# Nanobody variants against BolA-like protein 3

The target is BolA-like protein 3 from Rhabditidae.

Target sequence: MIRSARQALFASFRLHSSCCGHELTAAEQKMKEMLEKGIEGCTKVEVHDISNGCGSMYDVVVEATSFKGKAKVAQHKIVTGILREQIKDMHGLTIKTKAAS

Starting nanobody (numbered sequentially, not by an antibody scheme): EVQLLESGGGEVQPGGSLRLSCAASGFTLSSHDMSWYRQAPGKQREWVSTIYKGGSTEYAESVKGRFTISRDNAKNTLYLQMSSLRAEDTAVYYCATIVEEPDDDYGSFLKVYWGQGTLVTVKP

The predicted pose of the binder on its target:
């Protein structure tokens, strides 16, 4: 519930310099889990909502050992394939991938 | 730079027709999957149609039989022919594509581009 979050903030109010924390939204968490489950050998998966006040925009970063030997287009298609339904509701999306060593 | 510029929107009566255009620059349209989306006032953006780079097409159930997606590769332009228009088709229509751009750390990254939209109003 949103009301409980207000009470939790009183304990650590002095530390807000640039970002309030590392908690993922439900949408970020869902997409992160979908990517981790769908891509073998993930070593880094980041999903960040980069909203600009007009709607949803996401940055996605995936590093995975299974990307080794695949062209960038193939790596990106794997990511967009896993997130196909979520992309329909977005305003913008940036996807960065590379093979993990 | 990649640009998508929609045009052809306007006012039309129910049962009427319009053809929307999406002029692409900065990439070869036929090398990418191209889509139309629409957003009615106060609603989420919804998918309308896709033409895949191989030429096959797909449509949302709400527009099947009334809308036709096509492209002209020589003009680098995407089209949406709309007919039998209804009040519920009133929306801003956007074209979209996925484009790969260079990146120093990752070699390249994928970016989804949307046009600015063109308004279609179906009025009695």
């Amino acid at each position: 519930m949103i009301r409980s979050a207000r009470q939790a903030l009183f304990a650590s109010f002095r530390l807000h310099s640039s970002c309030c924390g590392h908690e993922l939204t439900a949408a970020e968490q869902k997409m992160k889990e979908m990517l981790e489950k769908g891509i073998e050998g993930c070593t880094k998966v980041e999903v960040h909502d980069i909203s600009n006040g007009c709607g949803s925009m996401y940055d996605v970063v995936v590093e995975a050992t299974s990307f080794k030997g695949k062209a960038k287009v193939a790596q990106h298609k794997i990511v967009t394939g896993i997130l196909r339904e979520q992309i329909k509701d977005m305003h913008g999306l940036t996807i960065k991938t590379k093979a993990a060593s | 730079e990649v640009q998508l510029l929609e045009s052809g929107g306007g006012e039309v009566q129910p049962g009427g027709s319009l053809r929307l255009s999406c002029a692409a620059s900065g990439f070869t349209l036929s090398s990418h999957d191209m889509s139309w989306y629409r957003q009615a006032p106060g609603k989420q953006r919804e998918w309308v149609s896709t033409i895949y780079k191989g030429g096959s097409t797909e449509y949302a159930e709400s527009v099947k039989g009334r809308f036709t997606i096509s492209r002209d590769n020589a003009k680098n332009t995407l089209y949406l022919q709309m007919s039998s228009l209804r009040a519920e088709d009133t929306a801003v229509y956007y074209c979209a594509t996925i484009v790969e751009e260079p990146d120093d750390d990752y070699g390249s990254f994928l970016k989804v581009y949307w046009g600015q939209g063109t308004l279609v109003t179906v009025k009695p």

All structures and outcomes described here are computed predictions, not experimental measurements.

(1) The binder mutation Y106D, in CDR3, is predicted to be damaging. It replaces a large aromatic side chain with a short acidic one, directly after three aspartates. Neither this design nor the start can be placed reliably on the target, so contacts cannot explain the result. The starting sequence remains the working design.

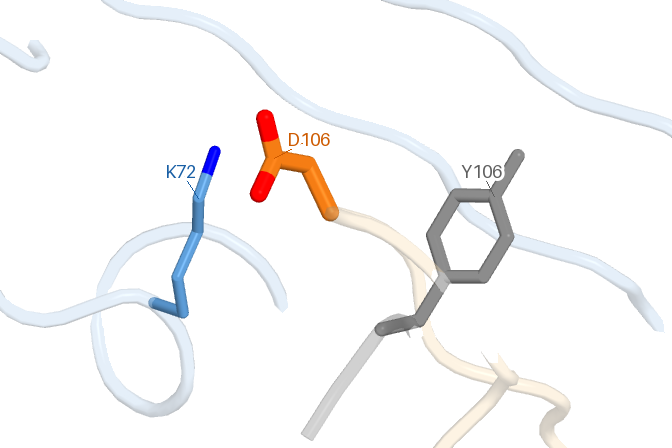
Y106D near target K72, with the previous binder overlaid on the new pose, the old side chain in gray, the new one in orange and the target residue in blue. Here and below, any dashes link polar atoms that lie close in one sampled model; the description keeps to bonds found in a majority of the models.

(2) Together, E100H and F109D are expected to hurt. The first removes a negative charge from the binder's CDR3, and the second puts one in place of a hydrophobic ring later in the loop. The binding mode is still uncertain, and the two effects cannot be separated. Neither mutation is kept.

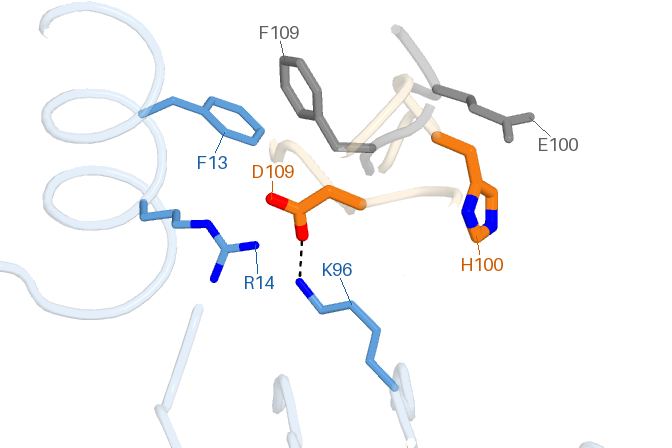
E100H and F109D with target F13, R14 and K96, the previous binder overlaid on the new pose.

(3) A design carrying D103W and L110W is predicted to bind worse than the working design. It adds two bulky rings to CDR3, one replacing an acid and the other a leucine. The extra hydrophobic surface does not produce a well-defined complex, and the pair is dropped.

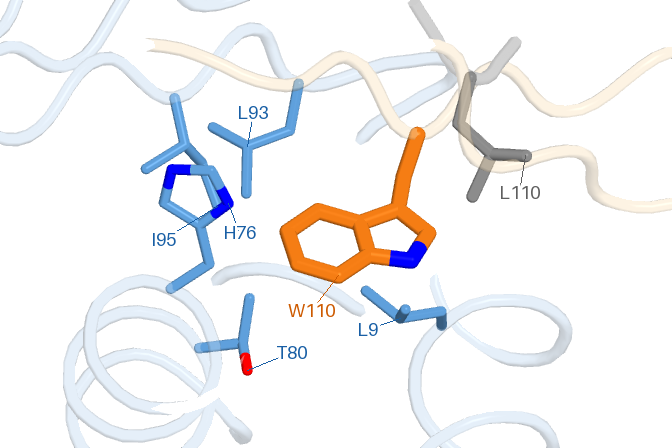
L110W with target L9, H76, T80, L93 and I95, the previous binder superimposed on the new pose.

(4) Pairing D103W with L110T is also predicted to be damaging. Binder position 110 now has a smaller, polar, β-branched side chain, but the placement on the target stays unresolved. Because this design shares D103W with the preceding one, the tryptophan could contribute to both results. The working design is unchanged.

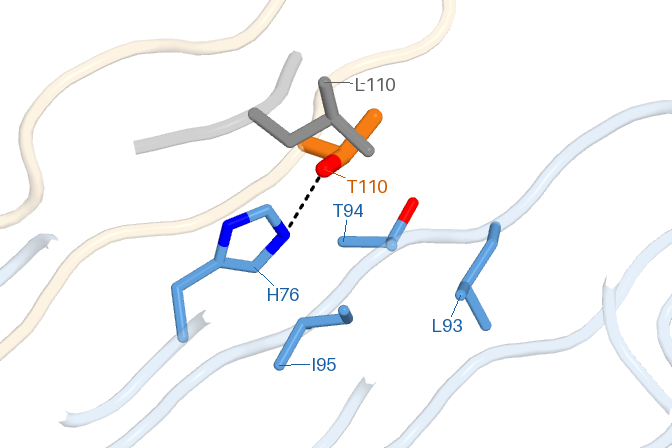
L110T with target H76, L93, T94 and I95, the previous binder superimposed on the new pose.

(5) On its own, L110H is expected to hurt. A polar ring therefore appears less suitable than leucine at this CDR3 position, although without a trustworthy model of the complex no particular contact can be blamed. The mutation is not retained.

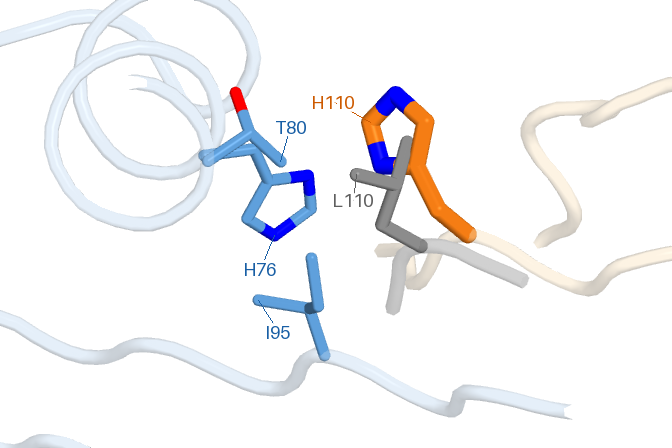
L110H beside target H76, T80 and I95.

(6) With Y106L and F109Y, the nanobody is predicted to bind worse. One CDR3 ring becomes an aliphatic side chain and the other gains a hydroxyl group. These fairly conservative changes leave the binder's orientation in doubt, so there is no structural explanation. Both are set aside.

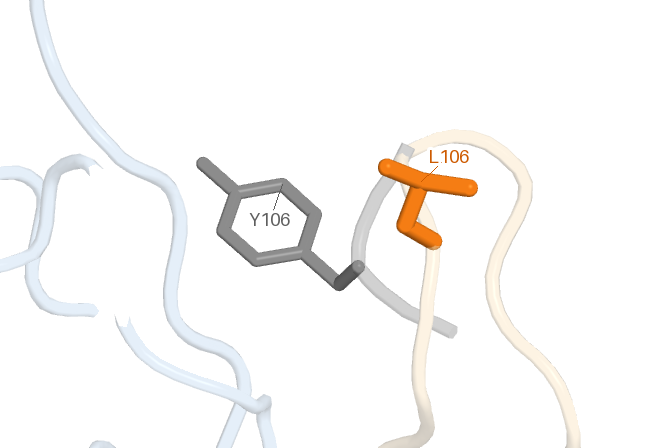
Y106L with the previous binder overlaid on the new pose and no target residue near enough to draw.

(7) The combination of E100S and Y106D is predicted to be damaging. It shortens two CDR3 side chains and moves a negative charge along the loop, again without a dependable pose. Y106D is unfavorable alone in design 1, so the result says little about the serine. The working design stays as it is.

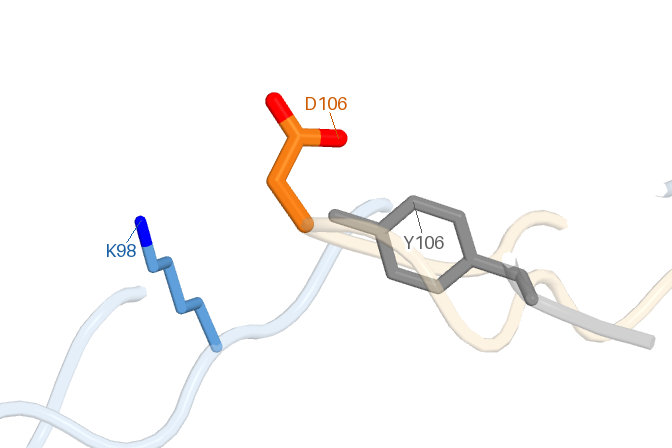
Y106D near target K98, the previous binder overlaid on the new pose.

(8) E100A with Y106Q is expected to hurt. The same two binder positions now take neutral residues, one small and one polar. No reliable interface emerges to account for the outcome, and the starting sequence is still the working design.

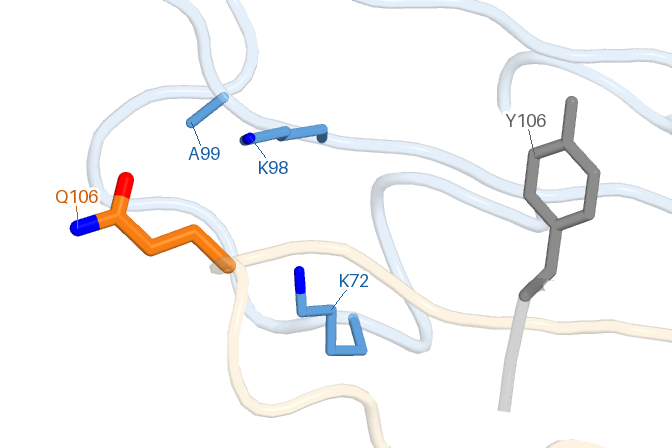
Y106Q with target K72, K98 and A99, the previous binder superimposed on the new pose.

(9) The design with H32Y and L110A is predicted to bind far better. The nanobody now adopts a well-defined pose, in which A110 of CDR3 rests against target H76, on a helix, and forms a backbone-to-backbone hydrogen bond with target I95, on a strand. Binder Y32, in CDR1, makes no consistent contact in this model. A plausible reading is that a small side chain at 110 lets the loop approach closely enough to pair with the strand, whereas leucine, histidine and tryptophan are too large and even branched threonine may fit poorly. The mutations arrive together, however, so neither can take the credit alone. Both enter the working design.

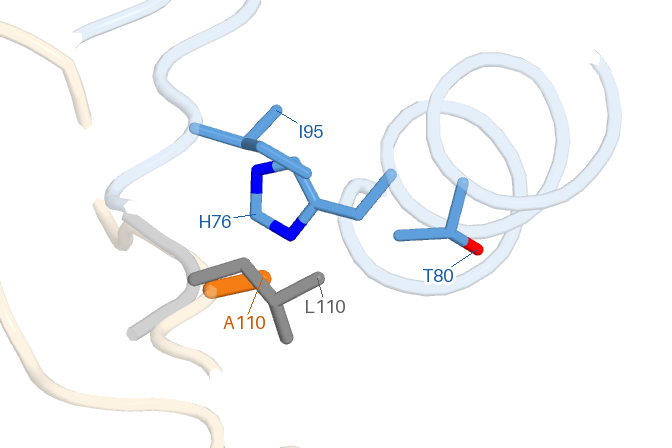
L110A beside target H76, T80 and I95.

(10) V112L, in CDR3, is predicted to be advantageous. The valine lies against target L93 and shares a main-chain hydrogen bond with it. Leucine preserves both interactions and extends the packing to target H91 and G92. Its longer side chain probably covers this end of the strand more fully, which appears to outweigh the loss of a hydrogen bond between binder Q44 and target D89. V112L is carried forward.

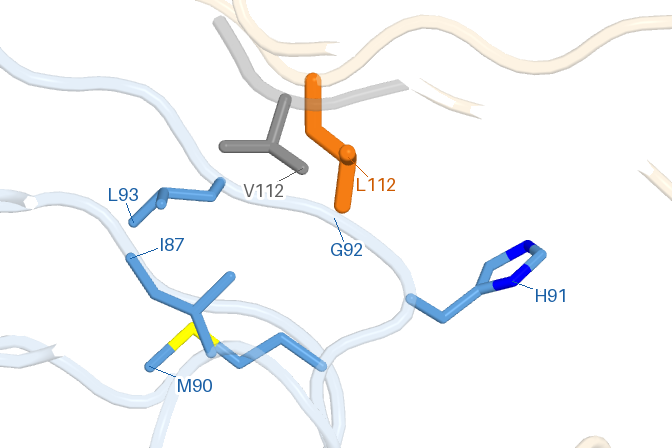
V112L among target I87, M90, H91, G92 and L93.

(11) K53S in CDR2 and Y106E in CDR3 are together expected to help. Binder position 53 has no persistent contact before or after. Y106 packs against target V61, K96, T97 and K98, and makes a hydrogen bond to target E63 and a backbone hydrogen bond to target K72. The glutamate keeps none of these, and a salt bridge between binder D103 and target K96 also disappears. The contacts thus do not explain the gain, though they show that the tyrosine's interactions are dispensable here. Y106D is unfavorable in the starting background, so no general preference for an acid follows. Both mutations join the working design.

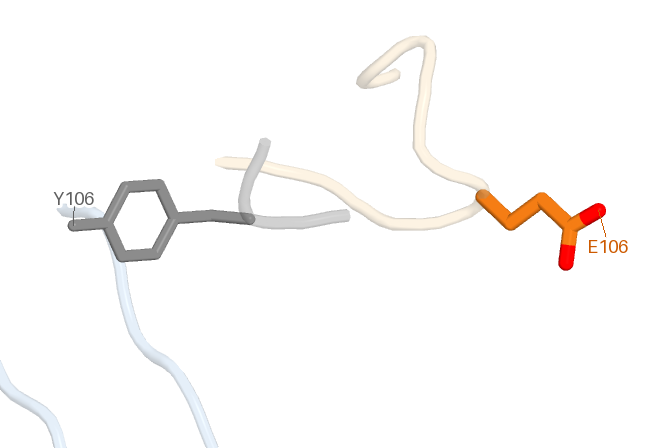
Y106E with the previous binder overlaid on the new pose and no target residue near enough to draw.

(12) Introducing E58A and E100M is predicted to be severely damaging. In CDR2, alanine removes the salt bridge from binder E58 to target K88, along with a possible repulsion from target E85. In CDR3, methionine still packs against target V73 and H76 and also reaches K72, but it lacks the glutamate's hydrogen bond to H76. Elsewhere, binder S31 loses its hydrogen bond to target K77, binder Y37 its bond to the target I87 backbone, and binder W47 its packing on target K88. New contacts from binder D33, L112 and W114, to target K77, I87 and M90 respectively, do not compensate. One or both glutamates may help hold the binder in position. Both remain in the working design.

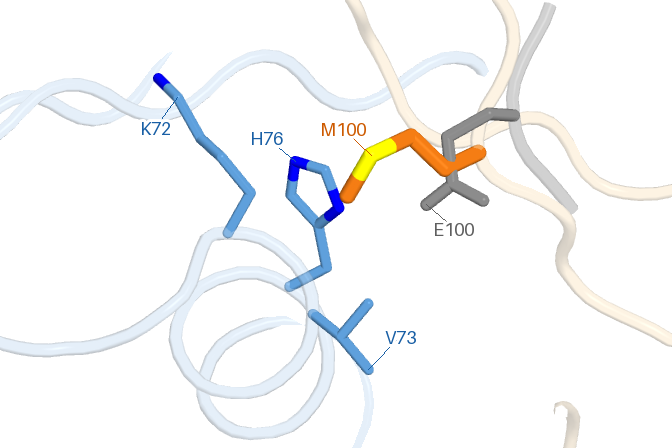
E100M with target K72, V73 and H76, the previous binder superimposed on the new pose.

(13) E58D is predicted to be tolerated, with essentially no change from the working design. Like glutamate, the aspartate forms a salt bridge with target K88 while lying near the negative charge of target E85. This suggests that charge matters more than exact length at this binder position. With nothing gained, E58 stays.

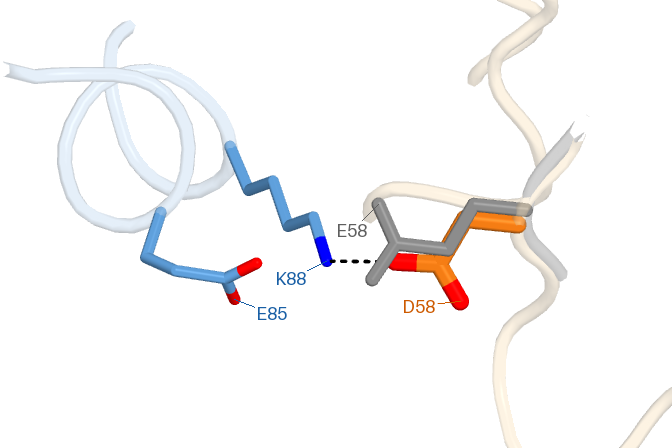
E58D beside target E85 and K88.

(14) The CDR1 mutation S31D is expected neither to help nor to hurt. Serine and aspartate both make a backbone hydrogen bond to target K77, and the added carboxylate forms no salt bridge with that lysine. A contact made through the main chain would plausibly be indifferent to this exchange. The working design keeps S31.

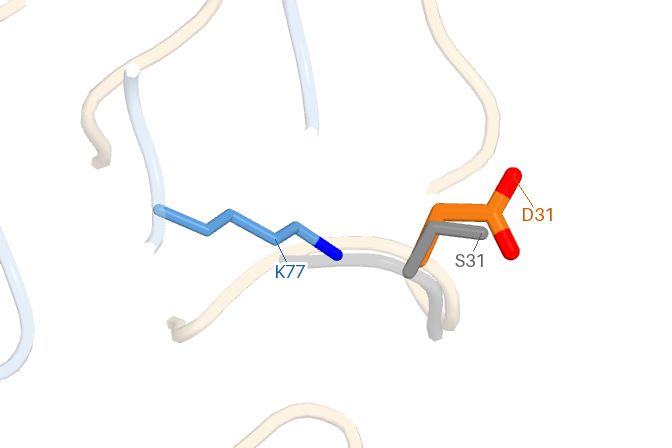
S31D beside target K77.

(15) A design with K111L and L112S is predicted to bind far worse. In the working design, K111 only grazes target L93 and T94, whereas L112 covers target H91, G92 and L93 and pairs with the L93 backbone. After the two CDR3 mutations, the binder no longer has a reliable pose. Loss of the leucine's packing is a likely cause, since serine offers little nonpolar surface, but an effect of removing the lysine cannot be excluded. Neither mutation is kept.

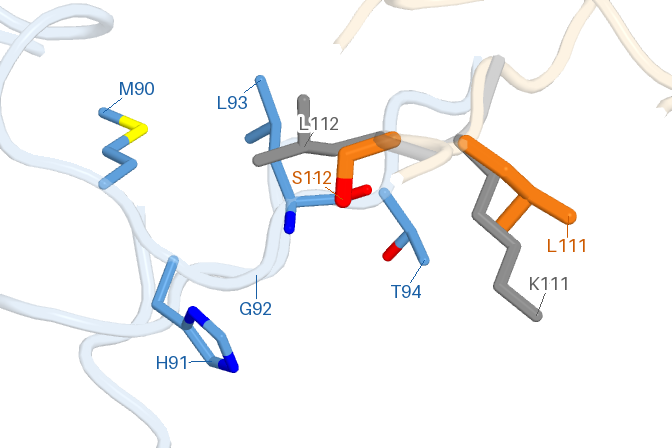
K111L and L112S with target M90, H91, G92, L93 and T94, the variant overlaid on the earlier design's pose.

(16) Y32H combined with L112Y is expected to hurt greatly. In the current working design, binder Y32 lies against target V73, while the restored histidine merely brushes target K77. Tyrosine at binder position 112 retains the backbone bond to target L93 and the packing on G92 and L93, but contacts target I87 instead of H91. The hydrogen bond from binder E100 to target H76 is also lost. Poorer packing at 32, an oversized ring at 112, or both could be responsible. The working design retains Y32 and L112.

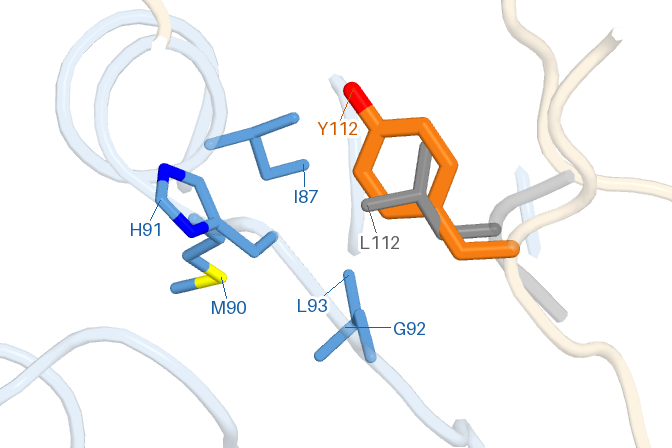
L112Y among target I87, M90, H91, G92 and L93.

(17) E58R with S108D is predicted to be damaging. Reversing the charge at binder position 58 removes the salt bridge to target K88, and the arginine finds no stable partner, even in target E85. CDR3 position 108 only skims target K72 and H76, whether serine or aspartate. The same contacts of binder S31, Y37 and W47 are lost as in design 12. Binder D33 and D103 gain salt bridges to target K77 and K96, and binder L112 reaches target I87, without offsetting the losses. The recurring pattern suggests that an acid at 58 helps seat the neighboring framework, although neither design removes it in isolation. The pair is not adopted.

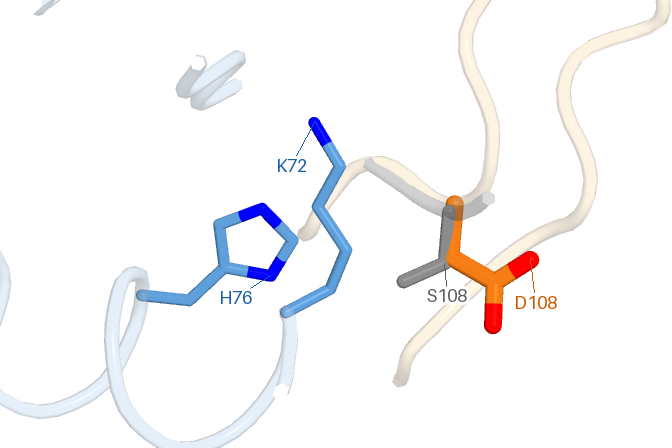
S108D beside target K72 and H76.

The best design overall is design 11, which carries H32Y, K53S, Y106E, L110A and V112L. It is predicted to bind far better than the start, and its interface is modelled with confidence.

Final sequence: EVQLLESGGGEVQPGGSLRLSCAASGFTLSSYDMSWYRQAPGKQREWVSTIYSGGSTEYAESVKGRFTISRDNAKNTLYLQMSSLRAEDTAVYYCATIVEEPDDDEGSFAKLYWGQGTLVTVKP

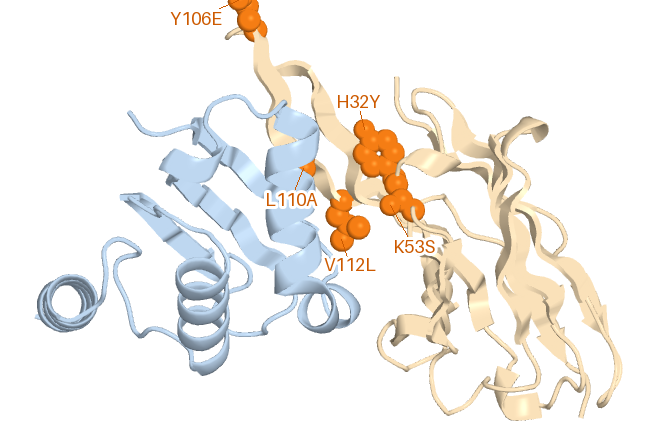
The whole final complex, with the target in pale blue, the binder in pale orange and the side chains that differ from the start as orange spheres.

Against this target, the predictions favor a CDR3 that pairs with the strand containing target L93 and I95, through the backbone of binder positions 112 and 110. The best design has a small side chain, alanine, at 110, against target H76. At 112, leucine is preferred to valine, the only gain traced to a single mutation. Binder F109 and W114 flank this segment with aromatic packing on target K96 and H91.

Along the target's helices, the favored binder combines acids with hydrophobic and aromatic side chains. Either glutamate or aspartate at binder position 58 pairs with target K88, against which the framework residues Y37 and W47 also pack. Binder E100 hydrogen bonds to target H76. Binder Y32 covers target V73, binder Y52 meets target R84, and binder I98 lies on target T80 and I87. Position 31 accepts serine or aspartate, and positions 53 and 106 need no lasting contact.

The predictions disfavor histidine at binder position 110 and probably other bulky residues there. On the evidence of paired mutations, they also argue against serine or tyrosine at 112, a return to histidine at 32, and removal of the acid at 58 or 100. Extra contacts elsewhere do not make up for disturbing this arrangement in the designs examined.